Substitutions in a minibinder against a DUF427 protein

The target is a DUF427 domain-containing protein from Aurantimonadaceae.

Target sequence: MSATDRIRIEREPRAVQVLFHDAVIASTKDALKLIEAGHEPVYYIPRDHAEMAFLQESDKRTTCPYKGEARYWSISAEGYGAENAVWSYDQPKEAARAIAGHLAFYPDKVRIAVAEDR

Starting binder sequence: GEVLSRRELRSMLRRYPALRPVLRLLREADFDGAVALIAEERRKLTNAYMRSEHDEMIRGVRELEREYERRHGPGASRRAR

Backbone model:
Amino acid sequence: MSATDRIRIEREPRAVQVLFHDAVIASTKDALKLIEAGHEPVYYIPRDHAEMAFLQESDKRTTCPYKGEARYWSISAEGYGAENAVWSYDQPKEAARAIAGHLAFYPDKVRIAVAEDR
Amino acid sequence: GEVLSRRELRSMLRRYPALRPVLRLLREADFDGAVALIAEERRKLTNAYMRSEHDEMIRGVRELEREYERRHGPGASRRAR
Repeated sequence: MSATDRIRIEREPRAVQVLFHDAVIASTKDALKLIEAGHEPVYYIPRDHAEMAFLQESDKRTTCPYKGEARYWSISAEGYGAENAVWSYDQPKEAARAIAGHLAFYPDKVRIAVAEDR
Repeated sequence: GEVLSRRELRSMLRRYPALRPVLRLLREADFDGAVALIAEERRKLTNAYMRSEHDEMIRGVRELEREYERRHGPGASRRAR
């Protein structure tokens, strides 16, 4: 089974926001939805549509055989923090190339809201 | 771009928790107060996309103000705080 059979990346036409307490970490109409066999879909948000001032770079790295090496950020906003709540694949493998320049968020550490209207 | 419809403006305001009070200001026809609050929150942002969303909301509020004044005459709206 190839990586392209395992991963699908679709555009999300609805607006997507990422919230942490009262802070809006990201707001976009250009989210991608990564669908991987055996996993819940994951939203990837253009980095240019996120407030990077709330993010602190981490030393954590992980490797996915299908997507490549992930780097991480922690969130610091509103007097609260969440360690390693955000990741990105800066040089993703071919099957996941569309998520380059995008951030993803752990849904148990942030609230991800998808708008009903486009 | 285009000016947000009334429904789109309200939807966008609800997506930013700090802007929820703008909904009341609009009901009270306090358009200057509404713009001031959106502009205050905009100044806190460094992200260009989110700042542009705030600009859209400000333009939407000003369009609502123009519609309101067409119905009630110039200067009928509430003054900014």

All structures and outcomes here are computed predictions, plausible but untested by experiment.

Q: What happens when the starting binder takes N47S, M50Q and S77R?

A: The variant ranks lower and is set aside. In the starting binder, loop residue Asn47 hydrogen-bonds to the backbone of target Asp48 and Ala50, Met50 in helix 4 rests against target Val24, and Ser77 has no regular partner. The variant cannot be placed reliably, perhaps because serine has less reach and glutamine is more polar.

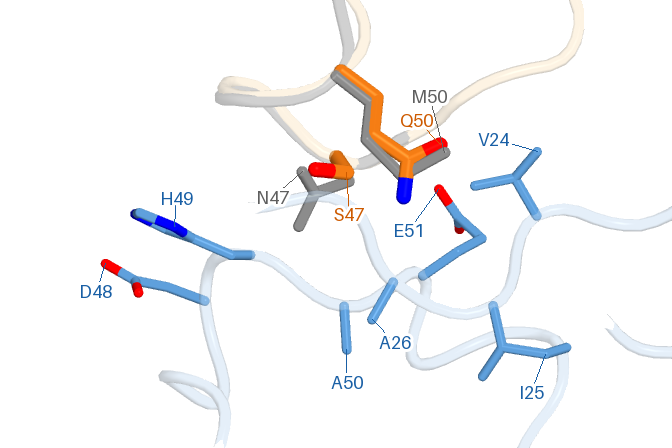
N47S and M50Q, with old side chains gray and new ones orange, beside target Val24, Asp48, Ala50 and Glu51 in blue. In every panel, a dashed line is a polar contact in that particular model; the text goes by what most predictions agree on, which may be fewer bonds.

Q: How does N47S fare with M50T?

A: This pair is predicted to impair binding relative to the start, and its position on the target is uncertain. Short, branched threonine may be a poor stand-in for methionine against target Val24, though its effect cannot be separated from the serine's.

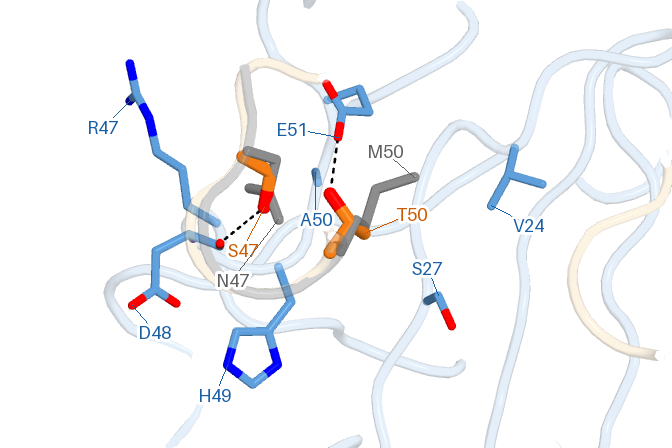
N47S and M50T near target Val24, Asp48, Ala50 and Glu51.

Q: What about the loop substitutions Y16F, L45K and N47K?

A: They rank below the start, with no dependable binding arrangement. Originally, binder Tyr16 lies against target Val24 and binder Leu45 grazes target Glu51. Lysines might seem suited to that glutamate, but a long, charged side chain probably cannot reproduce the hydrogen bonds of binder Asn47.

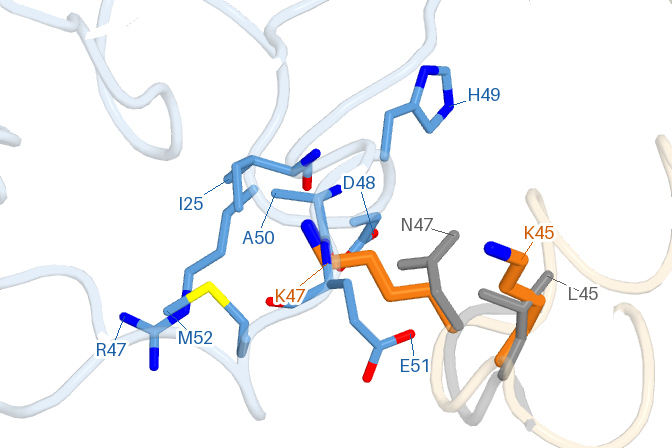
N47K and L45K, overlaid on the earlier design's pose, near target Asp48, Ala50 and Glu51.

Q: What do N47H and Y49Q do?

A: Binding is predicted to be impaired, so the start remains the best design so far. Its Tyr49, in helix 4, lies against target Ser27, Thr28 and His49 and hydrogen-bonds to the backbone of target Lys29. Losing that broad ring along with the asparagine may explain why the variant finds no clear placement.

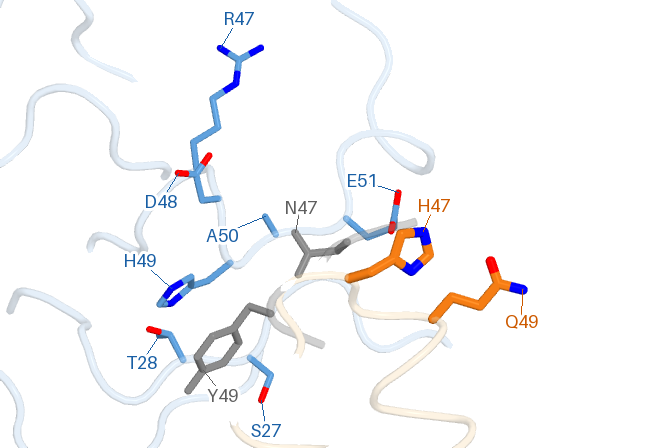
N47H and Y49Q beside target Ser27, Thr28, Asp48 and His49.

Q: What is the effect of Y16W alone?

A: It is predicted to improve binding and is carried forward. Like tyrosine, tryptophan sits against target Val24, and its larger ring may cover that nonpolar side chain better. Elsewhere, binder Met50 gains packing with target Ala26, Ala50 and Glu51, while binder Asn47 stops packing against Ala50, so a shift across the interface may contribute.

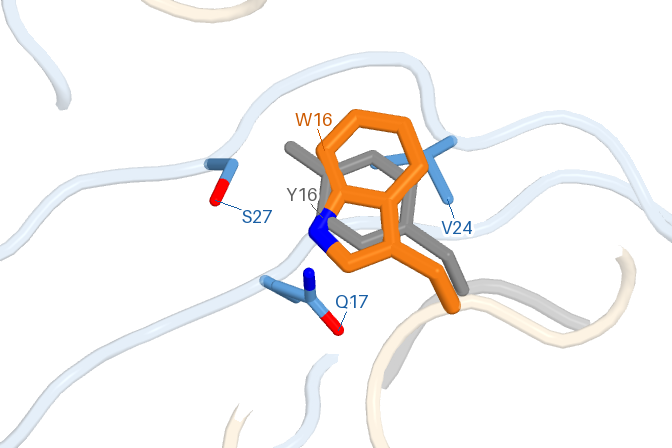
Y16W with target Gln17, Val24 and Ser27.

Q: How do Y49A and E53V in helix 4 compare with the best design so far?

A: They rank far lower and are dropped. Alanine lacks the ring that meets target Ser27, Thr28 and His49, and valine cannot supply the hydrogen bond from binder Glu53 to target Ser27. No trustworthy complex emerges, plausibly because the helix loses both footholds.

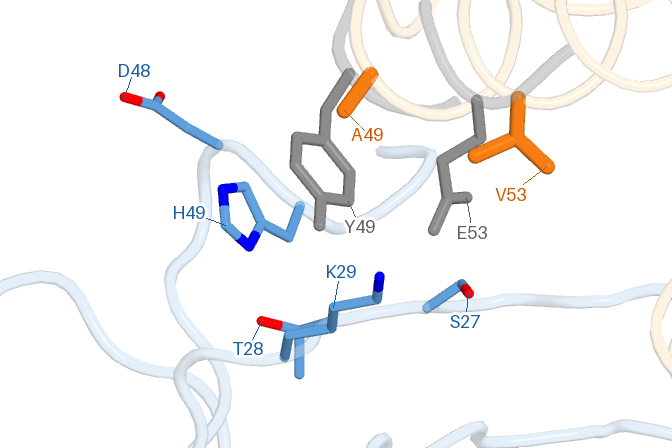
Y49A and E53V near target Ser27, Thr28 and His49.

Q: What follows from R15S, P17N and T46A?

A: These substitutions are predicted to impair binding and are not kept. In helix 1, serine preserves the arginine's packing with target Gln17. In helix 2, however, asparagine loses the proline's contact with target Leu19, and in the loop, alanine gives up the threonine's hydrogen bond to target Glu51. Either loss could matter.

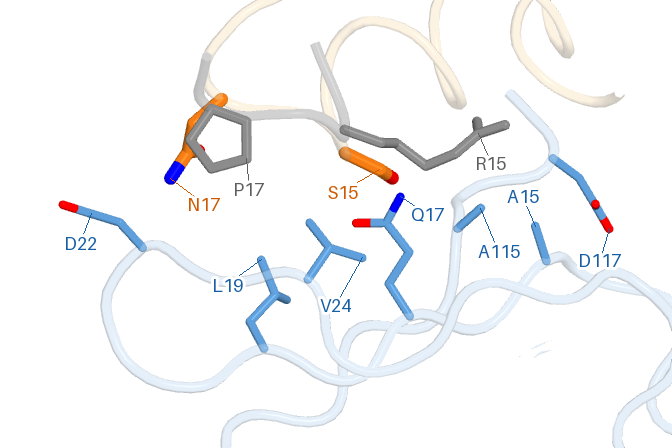
R15S and P17N beside target Gln17, Leu19 and Asp22.

Q: Where does a variant with S11R, R15Q and G73R rank?

A: It ranks below the best design so far. Binder Arg11 gains contact with target Ala115, binder Gln15 still lies against target Gln17, and position 73 stays unengaged. The contacts do not explain the decline.

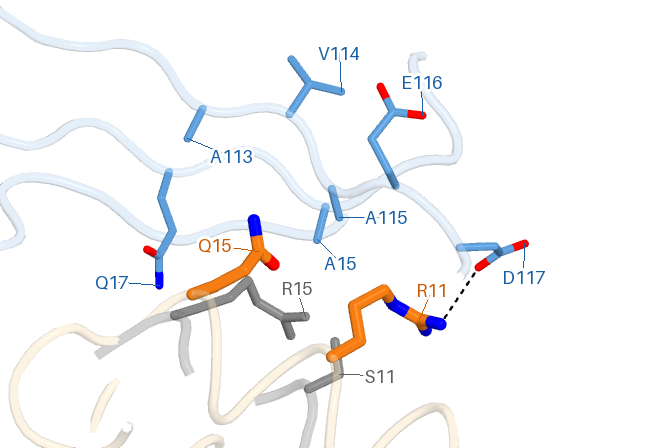
R15Q and S11R near target Gln17 and Ala115.

Q: What comes of S11P and A18K?

A: The pair ranks higher, and both are kept. In helix 2, binder Lys18 forms a salt bridge with target Glu78 where alanine had no lasting contact, and neighbouring binder Pro17 adds packing with target Asp22. Position 11 has no steady partner before or after. The charge pairing is a plausible cause, though it is not tested alone.

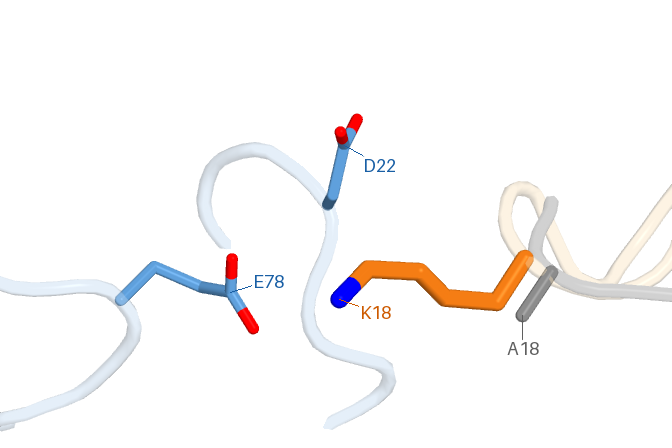
A18K with target Asp22 and Glu78.

Q: What if N47S comes with M50L?

A: This combination is predicted to improve binding and becomes the best design so far. Binder Ser47 keeps the hydrogen bonds to target Asp48 and Glu51 but loses the one to Ala50. Leucine trades methionine's contacts with target Val24, Ala26 and Ala50 for Ser27 and His49, while retaining Glu51. Binder Tyr49 also regains its bond to the backbone of target Lys29.

Since N47S also appears in lower-ranked variants, its surroundings seem to matter: nonpolar leucine may fit here better than glutamine or threonine, although the rest of the binder has changed too.

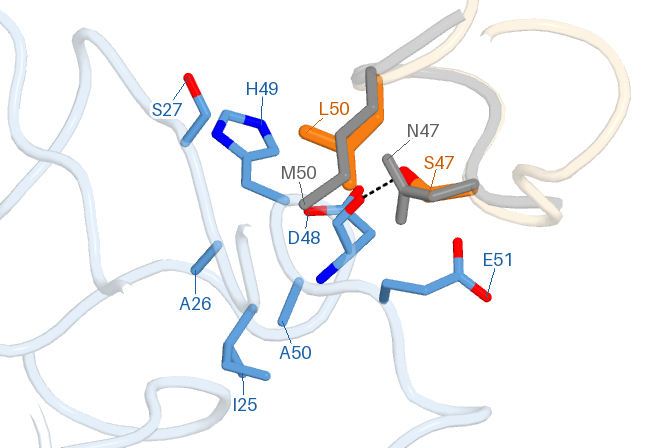
M50L and N47S beside target Ser27, Asp48, His49 and Glu51.

Q: How does the design respond to P11S, M12R and S52D?

A: It ranks higher, and all three are carried forward. None of these positions previously holds a steady contact. Now the restored binder Ser11 hydrogen-bonds to target Asp117, and binder Arg12 to the backbone of target Arg118, while binder Asp52 remains unengaged. The new bonds from helix 1 may outweigh the cost of placing arginine near the positive charge of target Lys29.

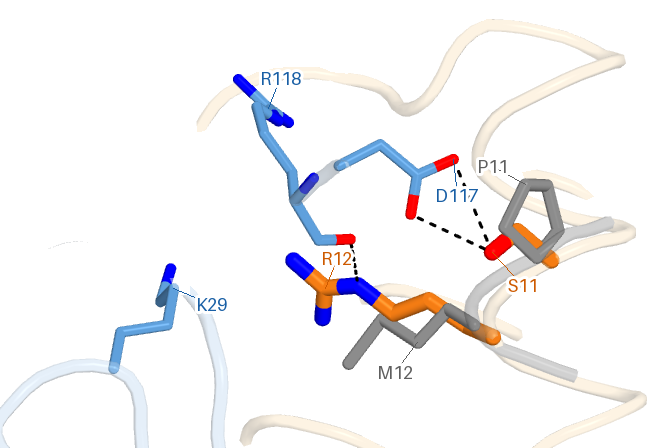
M12R and P11S with target Lys29, Asp117 and Arg118.

Q: What is predicted for L4Y, E8W and W16S?

A: They are predicted to impair binding severely and are discarded. Binder Ser16 only brushes target Val24, where tryptophan packed. Position 8 switches from target Arg118 to Lys29, and position 4 still has no partner. Binder Arg15 also loses its backbone hydrogen bond to target Gln17, though other hydrogen bonds appear. Given the Y16W result, the missing ring at 16 is a likely contributor.

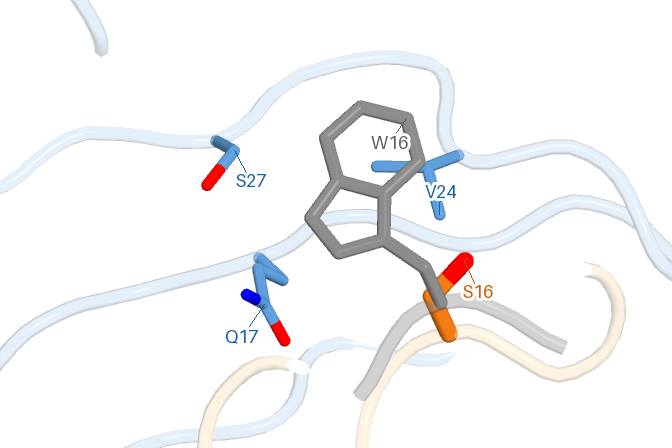
W16S near target Gln17, Val24 and Ser27.

Q: What about P17D with Y49L?

A: The variant ranks far below the best design so far and cannot be positioned with confidence. Binder Pro17 normally lies against target Leu19 and Asp22, so aspartate would put a negative charge beside a nonpolar residue and another acid. Leucine lacks both the ring that meets target Thr28 and His49 and a hydroxyl for the backbone of target Lys29. Both changes may contribute.

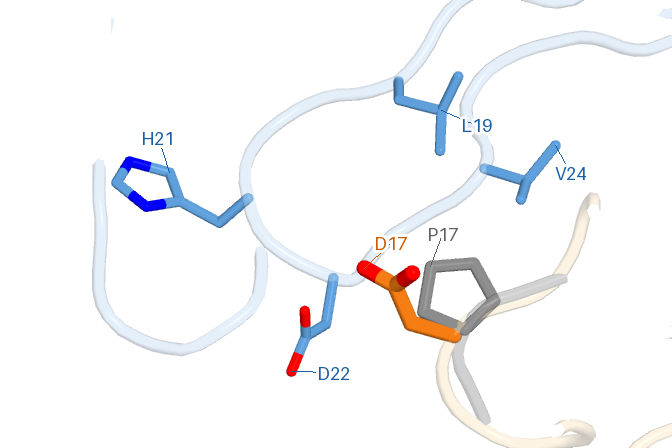
P17D, overlaid on the earlier design's pose, near target Leu19 and Asp22.

Q: How do R12D, T46R and Y49S fare?

A: Together they rank lower and are left behind. Binder Asp12 loses the bond to target Arg118. Binder Arg46 keeps its backbone bond to target Glu51 and reaches target Ala53, but forfeits the threonine's other contacts with Glu51. Binder Ser49 retains only target His49. The result may reflect thinner contact at several sites.

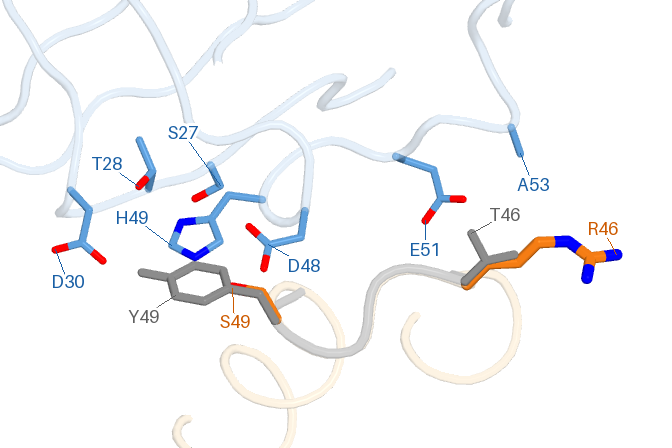
Y49S and T46R beside target Thr28, His49, Glu51 and Ala53.

Q: What happens with L50T and E53Y?

A: Binding is predicted to be greatly impaired, and neither is kept. Threonine only skims target His49 and Glu51, where leucine packed, and tyrosine loses the glutamate's hydrogen bond to target Ser27. Binder Arg15 also loses its hold on target Gln17, suggesting that a poor fit at helix 4 disturbs other parts of the interface.

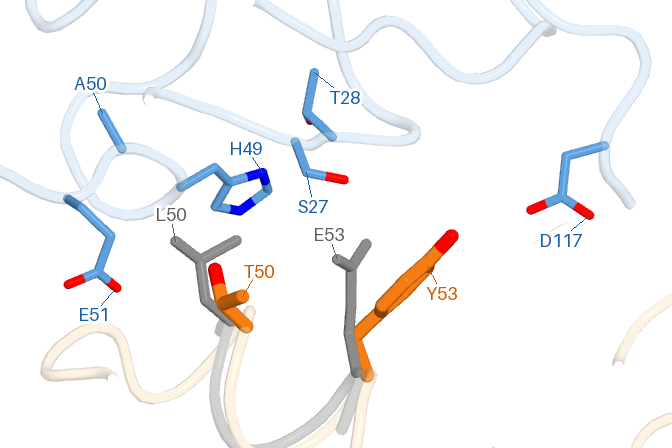
L50T and E53Y near target Ser27, His49 and Glu51.

Q: What do R15Q, L45I and L50M do together?

A: They rank lower than the best design so far. In that design, binder Arg15 forms a salt bridge with target Asp117 and hydrogen bonds with target Gln17 and Arg118, whereas neutral glutamine makes only glancing contacts. Isoleucine loosens the packing against target Glu51, and methionine turns from target Ser27 and His49 back to Val24 and Ala50. The arginine's lost contacts may matter most, but no substitution is isolated.

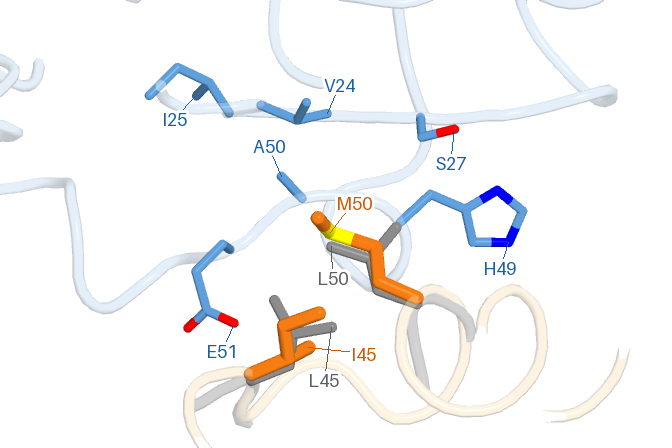
L50M and L45I beside target Val24, Ser27, His49 and Glu51.

The best design overall ranks far higher than the start and carries M12R, Y16W, A18K, N47S, M50L and S52D.

Final binder sequence: GEVLSRRELRSRLRRWPKLRPVLRLLREADFDGAVALIAEERRKLTSAYLRDEHDEMIRGVRELEREYERRHGPGASRRAR

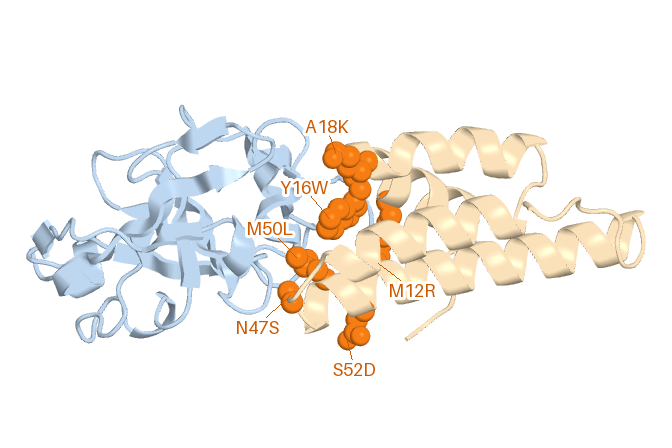
The final complex, with the target pale blue, the binder pale orange and side chains that differ from the start as orange spheres.

Q: What does this target want from a binder?

A: The predictions favor a large aromatic residue at binder position 16 against target Val24, with tryptophan the only substitution tested alone. They also favor proline at 17 against target Leu19, and tyrosine at 49 with leucine at 50 over target Ser27, Thr28 and His49.

Around this packing, they favor polar partners: threonine at 46 and serine at 47 for the target loop from Asp48 to Glu51, glutamate at 53 for target Ser27, and lysine at 18 for target Glu78. Serine at 11 and arginines at 12 and 15 suit target Asp117 and Arg118.

The changes to avoid, judging from substitutions made in combination, are small residues at 16, loss of the tyrosine at 49, polar residues at 17 or 50, and replacement of binder Arg15, Thr46 or Glu53.